# Nanobody substitutions against an ESAT-6-like protein

Target, an ESAT-6-like protein from Propionibacteriaceae: MSDKSVDRAAMHKATQQIEAKHQQIHQLQTRLQGQMTDLASRWHGNASTAFQQGYGQFDTEFEKVKQGLDKIHTSLVETLREYGAREEENQATANQIAGLIG

Starting nanobody, numbered sequentially along the chain: QVQLQESGGGLVQAGGSLRLSCAASGSSSGILSMDWDRQAPGKQRELVATIYLLQNTRYADSVKGRFTISRDNAKNTVYLQMNSLKPEDTAVYYCNALSMNPGGRLYDYWGQGTQVTVSS

In silico complex, binder last:
């Protein structure tokens, strides 16, 4: 019952979704950074300083999410390489059998 | 579809540095990672360094700390900065791109290689 085939369309979709989400998160982070820089140019004092520190901590979470997506993407690529190598081996075996029959 | 051209190889003294370049042309859609591999005479090709699409990197133990892989997306070029070179690093260095088409099939594209020779 073990199925060696890989759902290639699903794997392709997964890589595209990871890449797209990484880009979307990066764009949100960049936009927010710009908005916070603009705010800091117009708002000063102790309350502004405290807010900027809190935003800095929040911005670090964006970096952690992006790093997590990078690691997931890397793991998916290595998994795809493993499946590709197994498919080449299986195809060589199938070609050998076909040659014996023909 | 993807053509890879390596450059930057040459003769260098032990302890020296070289920077290899791999310029990619053609369709870059679907590229998941790019590698530098090397092959010394009479030896099997070995992986040296990988850079993934989202910028994670990996290195062979033999080059870790001495080699750095990087990418310039604007130029579609991957680099290998090789420092503290040893005679054991002498090899033909090849660039490889791993690509996946919309149907999910993987393809490897290879450059023609560039010679690196490290003299003692």
């Amino acid at each position: 019952m073990s199925d060696k085939s890989v759902d290639r369309a699903a794997m392709h979709k997964a890589t595209q979704q990871i890449e797209a989400k990484h880009q979307q998160i990066h764009q949100l982070q960049t936009r927010l950074q710009g908005q916070m820089t603009d705010l800091a140019s117009r708002w000063h004092g102790n309350a502004s300083t405290a807010f900027q520190q809190g935003y800095g901590q929040f911005d670090t979470e964006f970096e952690k999410v992006k790093q997590g997506l990078d690691k997931i993407h890397t793991s998916l690529v290595e998994t795809l390489r493993e499946y590709g190598a197994r498919e080449e081996e299986n195809q060589a075996t199938a070609n050998q059998i076909a040659g014996l029959i023909g | 579809q993807v053509q890879l051209q390596e450059s930057g190889g040459g003769l260098v003294q032990a302890g020296g540095s070289l920077r290899l370049s791999c310029a990619a042309s053609g369709s870059s859609s679907g590229i998941l990672s790019m590698d530098w591999d090397r092959q010394a005479p009479g030896k099997q090709r070995e992986l040296v360094a990988t850079i993934y699409l989202l910028q994670n990197t990996r290195y062979a133990d033999s080059v870790k700390g001495r080699f750095t892989i990087s990418r310039d997306n604007a130029k579609n070029t991957v680099y290998l900065q090789m420092n503290s070179l040893k005679p054991e690093d002498t090899a033909v260095y090849y660039c490889n791109a791993l690509s996946m088409n919309p149907g999910g099939r993987l393809y490897d594209y290879w450059g023609q290689g560039t010679q690196v020779t490290v003299s003692s």

All structures and binding effects described here are computed predictions that only experiments could confirm.

Candidate 1. The binder carrying L32K/N56G/P102A is predicted to underperform the starting design. Originally, L32 in CDR1 rests against target V77, N56 in CDR2 hydrogen-bonds to target T74 and through a backbone contact to D70, and P102 in CDR3 grazes target H12. Glycine removes the side chain at 56, but the variant has no reliable modelled placement, so the cause is unresolved.

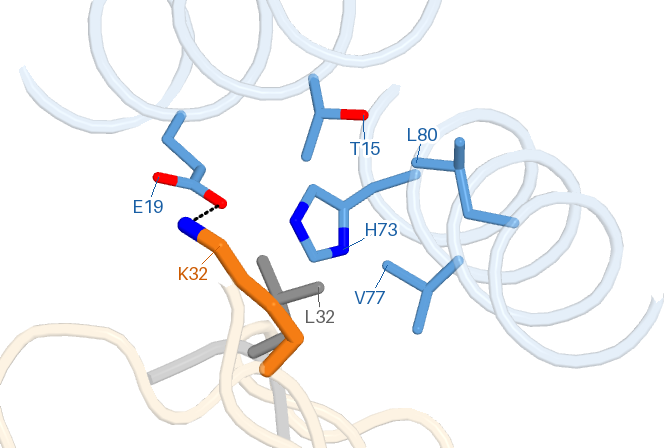
L32K near target E19, H73 and V77, with the old side chain in gray, the new one in orange and target residues in blue. Each close-up shows one of several predicted models, with close polar atoms joined by dashes; some don't hold up in repeat predictions, and the text doesn't count them.

Candidate 2. With L32Y/G103V/G104A/R105Y, the binder's hold is expected to loosen. Tyrosine puts a large ring beside target V77, while the other substitutions alter the CDR3 stretch near target R8, where G104 makes a backbone hydrogen bond. Replacing adjacent glycines may restrict the loop, although no dependable pose emerges to support this.

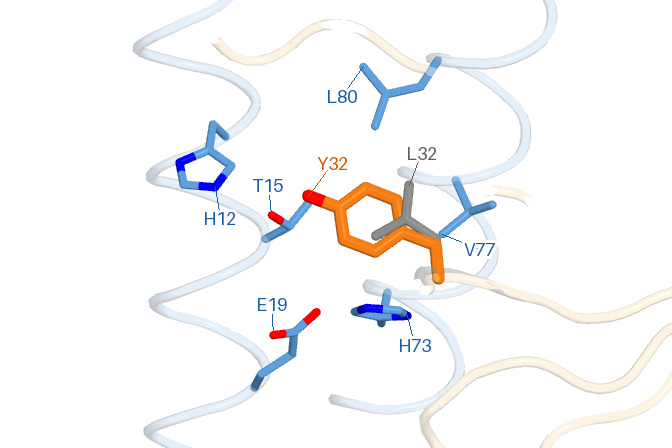
L32Y, laid onto the earlier design's pose, near target E19, H73 and V77.

Candidate 3. The Y52E/L53E/L54V variant shows reduced predicted binding. The original CDR2 residues cover a broad patch of target helix: Y52 lies on T74, V77 and E78, L53 on E19 and H73, and L54 on H22, D70 and H73. The new arrangement is uncertain, but trading hydrophobic surface for negative charge beside target glutamates is plausibly unfavorable.

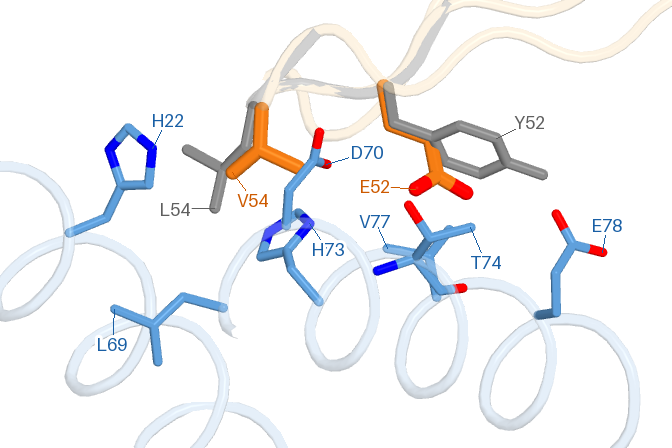
Y52E and L54V, laid onto the earlier design's pose, near target H22, D70, H73, T74, V77 and E78.

Candidate 4. Applied alone, L32K is predicted to be roughly neutral. Lysine keeps the contact with target V77 and adds a salt bridge to target E19, while binder M100 loses its packing on target T15. The new charge pair brings no clear net gain, so the starting design is retained.

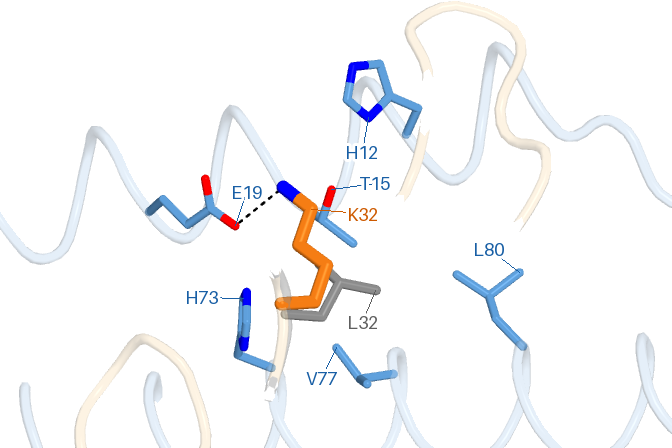
L32K near target T15, E19 and V77.

Candidate 5. The binder carrying L106Y is predicted to bind less well than the starting design. L106 in CDR3 makes a hydrophobic contact with target L80. The tyrosine variant cannot be placed with confidence; one possibility is that a rigid ring fits this site poorly.

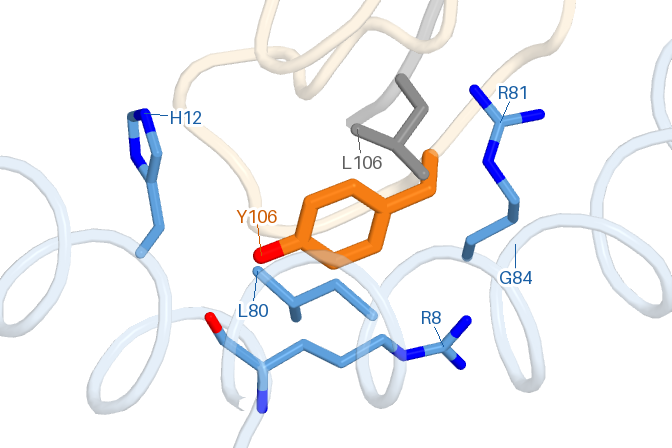
L106Y near target R8, L80 and G84.

Candidate 6. Introducing T50S/G103V/L106V is expected to weaken the binder's hold. T50 has no persistent target contact, and G103 only brushes target R8 and A9. Valine at 106 may be too short to reach target L80, but without a trustworthy pose the substitutions cannot be separated.

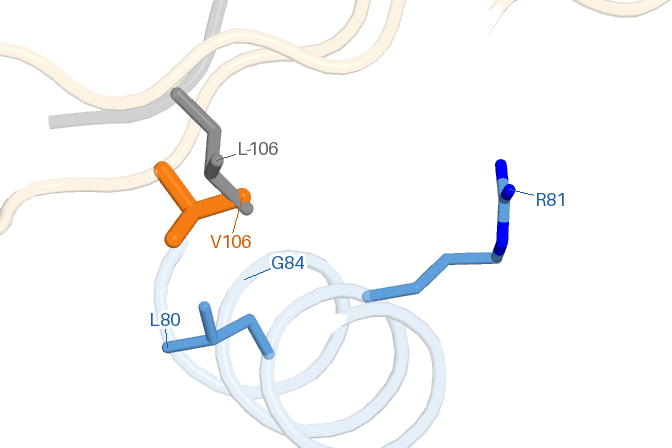
L106V near target L80, R81 and G84.

Candidate 7. The N56V/M100V/P102A/G104A variant shows lower predicted binding. Valine at 56 cannot make the side-chain hydrogen bond that asparagine offers target T74. Valine at 100 is shorter than the methionine spanning target H12, T15 and L80, and the alanines change the flexibility of CDR3. The modelled complex is too uncertain to show which change matters.

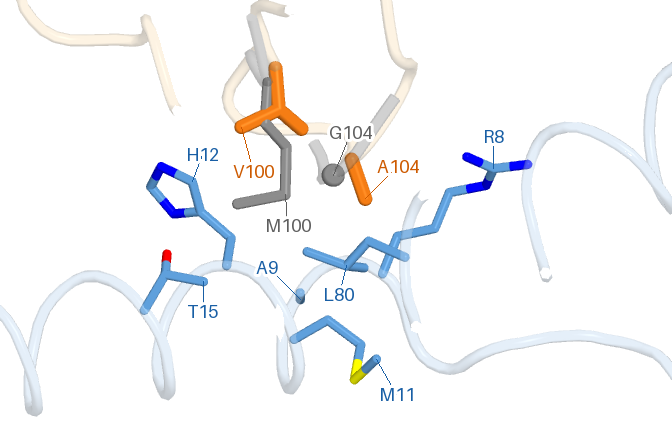
M100V and G104A, laid onto the earlier design's pose, near target R8, H12, T15 and L80.

Candidate 8. On its own, Y52I is predicted to be detrimental. Tyrosine lies across target T74, V77 and E78 and hydrogen-bonds to E78. Isoleucine has neither the ring nor the hydroxyl. Its pose is unresolved, but the result suggests that hydrophobicity alone is insufficient here.

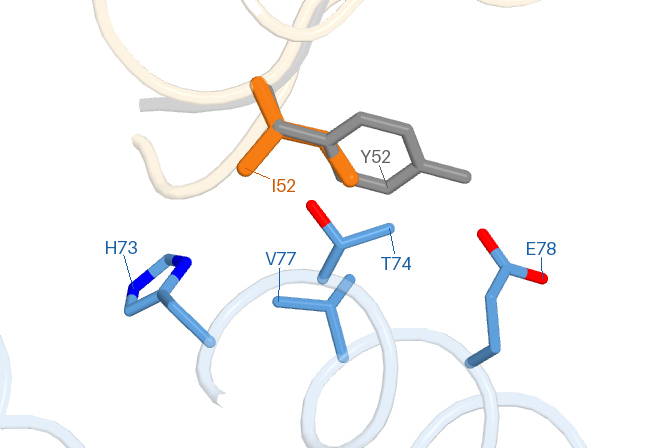
Y52I, laid onto the earlier design's pose, near target T74, V77 and E78.

Candidate 9. The binder carrying L32K/L98F/G103R is predicted to outperform the starting design and becomes the best design so far. K32 again pairs with target E19. In CDR3, F98 extends leucine's contact with target R81 to V77 and L80, whereas R103 only skims target H12. Binder R58 gains a salt bridge to target E78, and G104 loses its hydrogen bond to target R8. The ring's wider coverage is a plausible contributor, though L98F is not tested alone.

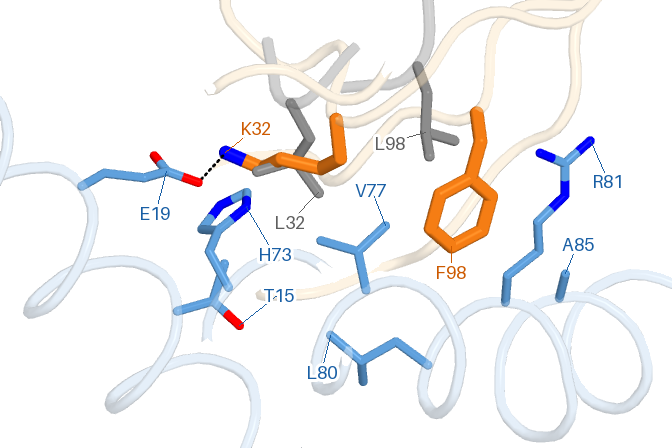
L98F and L32K near target E19, V77, L80 and R81.

Candidate 10. With Q55G added, the hold is expected to tighten, and the substitution is carried forward. Both glutamine and glycine at this CDR2 position make only marginal contact with target D70. Elsewhere, binder K32 gains packing on target E19, and binder S33 loses a hydrogen bond to target R81. These contacts do not explain the gain; glycine may ease the turn of the loop.

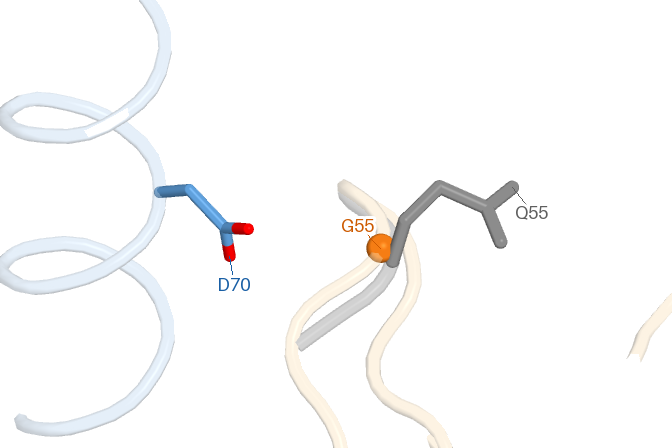
Q55G near target D70.

Candidate 11. The N56G/G104V/R105D variant shows weaker predicted binding than the best design so far. G56 keeps the backbone hydrogen bond to target D70 but gives up packing on T74. V104 settles against target R8, A9 and H12, while position 105 still has no steady contact. The binder shifts, bringing its N96 and D108 to target R81 but losing the packing of K32 on target E19 and L106 on target L80. The lost packing may outweigh the additions.

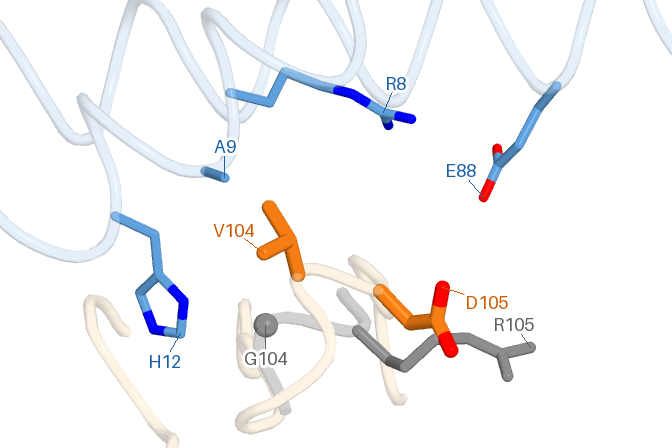
G104V and R105D near target R8, A9, H12 and E88.

Candidate 12. Applied to the best design so far, Y52Q/R103K/R105K/Y107W is predicted to be strongly detrimental. Q52 retains target T74 but loses V77 and E78, including the hydrogen bond. None of the new CDR3 residues touches the target steadily. As the pose shifts, binder N96 and D108 reach target R81, while L53 loses packing on target H73 and N56 on target T74. Given Y52I, removal of the tyrosine is the likeliest cause.

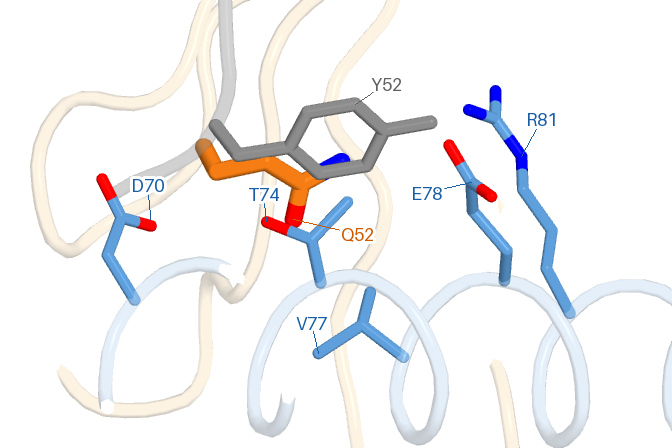
Y52Q near target T74, V77 and E78.

Candidate 13. The binder carrying N56Y/M100V/P102A/G104A is predicted to surpass the best design so far and replaces it. Y56 preserves the backbone hydrogen bond to target D70 and packs against K71 as well as T74. A104 fits against target R8, A9 and H12, restoring the backbone hydrogen bond to R8. V100 keeps target H12 but releases L80, and A102 only grazes H12. In the shifted pose, binder N96 and D108 engage target R81, and N101 makes a backbone hydrogen bond to target H12. Packing of binder K32 on target E19 and L106 on target G84 is lost. The same CDR3 substitutions appear in candidate 7, so the opposite result may reflect tyrosine at 56, the changes adopted since, or both.

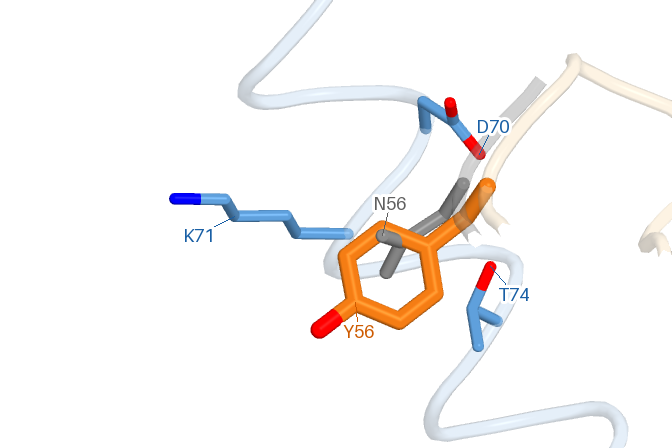
N56Y near target D70, K71 and T74.

Candidate 14. With Y56I/V100I/A104V, the hold is expected to stay about the same, so the previous design is kept. I56 covers target D70, K71 and T74, suggesting that this site does not require a ring. I100 reaches target L80 as binder F98 loses it. V104 keeps its packing but not the hydrogen bond to target R8, and the contacts of binder N101 with target H12 and L106 with target R8 also disappear. Gains and losses may cancel.

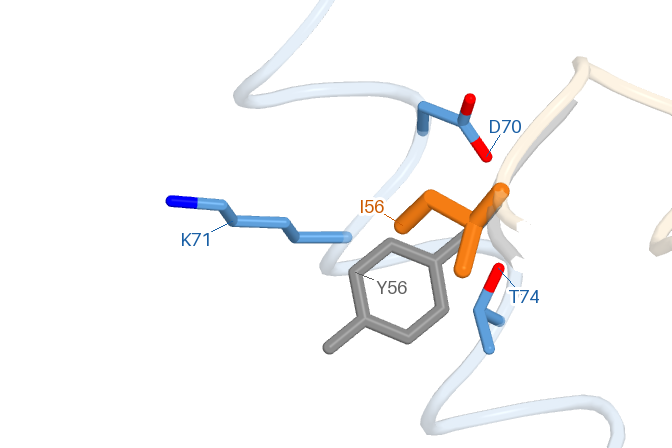
Y56I near target D70, K71 and T74.

Candidate 15. The L106Q variant shows essentially unchanged predicted binding and is not adopted. Leucine packs against target R8 and L80, whereas glutamine hydrogen-bonds to R8 and the backbone of L80. Binder F98 loses packing on target L80, and A104 on target R8. In this design, a flexible polar side chain appears able to compensate for the lost hydrophobic contact.

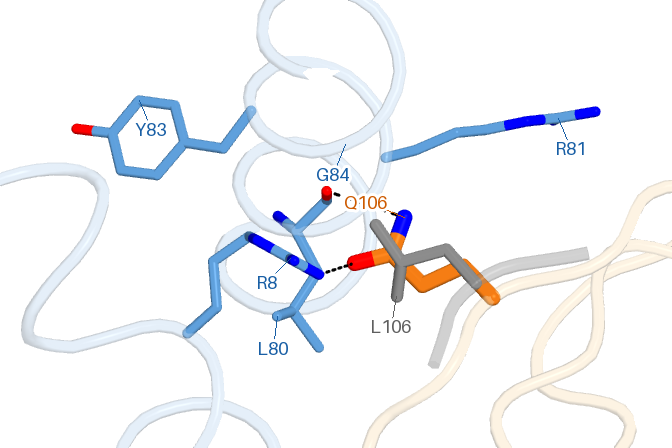
L106Q near target R8, L80 and G84.

Candidate 16. Applied alone, D35N is predicted to be about neutral, and D35 stays. The salt bridge from this CDR1 position to target R81 becomes a hydrogen bond. The charge seems dispensable, perhaps because binder D108 also pairs with R81.

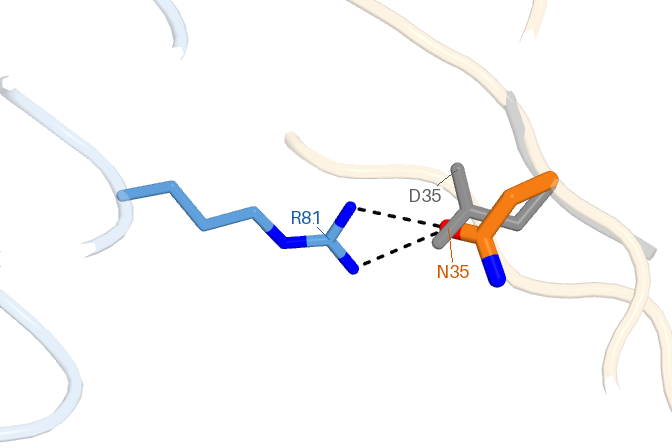
D35N near target R81.

Candidate 17. The binder carrying G55D/Y56G/R58K/A104V is predicted to underperform the best design so far. D55 places a negative charge near target D70, though contact remains slight, and K58 preserves the salt bridge to target E78. G56 loses the packing on target K71 and T74. Backbone hydrogen bonds from position 104 to target R8 and from binder N101 to target H12 disappear, as they do in candidate 14 without a net penalty. This points toward the changes at 55 and 56.

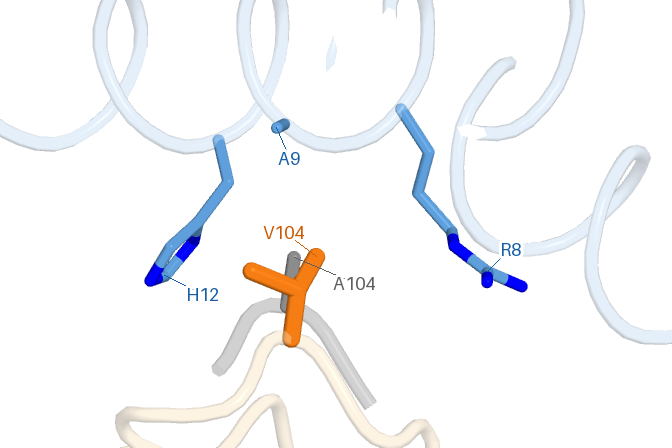
A104V near target R8, A9 and H12.

The best design overall is candidate 13, which carries L32K/Q55G/N56Y/L98F/M100V/P102A/G103R/G104A. It is predicted to bind far better than the starting design, with moderate confidence in the modelled interface.

Final sequence: QVQLQESGGGLVQAGGSLRLSCAASGSSSGIKSMDWDRQAPGKQRELVATIYLLGYTRYADSVKGRFTISRDNAKNTVYLQMNSLKPEDTAVYYCNAFSVNARARLYDYWGQGTQVTVSS

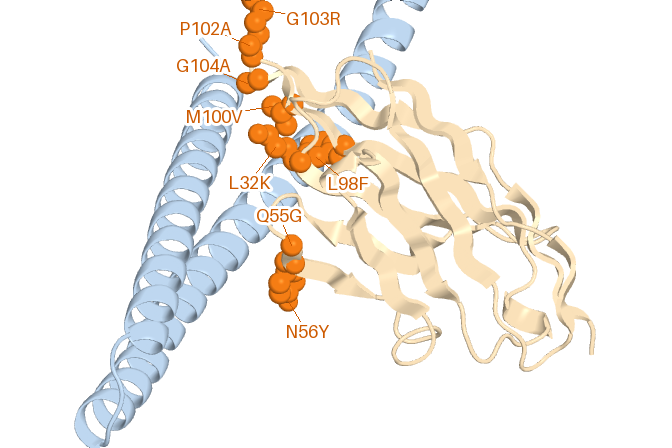
The final complex, with the target in pale blue, the binder in pale orange and side chains that differ from the start as orange spheres.

The predictions favor broad CDR2 packing on this helical target. Binder position 52 is best left as tyrosine, covering target T74, V77 and E78 and hydrogen-bonding to E78. Leucines at 53 and 54 cover the patch around target H73, glycine is preferred to glutamine at 55, and tyrosine or isoleucine at 56 reaches target K71 and T74.

In CDR3, the favored design places phenylalanine at 98 over target V77, L80 and R81, and small hydrophobic residues at 100 and 104 around target H12. Position 106 accepts leucine or glutamine. Polar partners complete the modelled interface: binder K32 for target E19, a basic residue at 58 for target E78, and binder D35, N96 and D108 for target R81, with asparagine also tolerated at 35.

The predictions argue against replacing Y52 and, at least in the starting design, against tyrosine at 106. Glycine at 56 and added acidic residues in CDR2 also appear unfavorable, although both are tested only alongside other substitutions.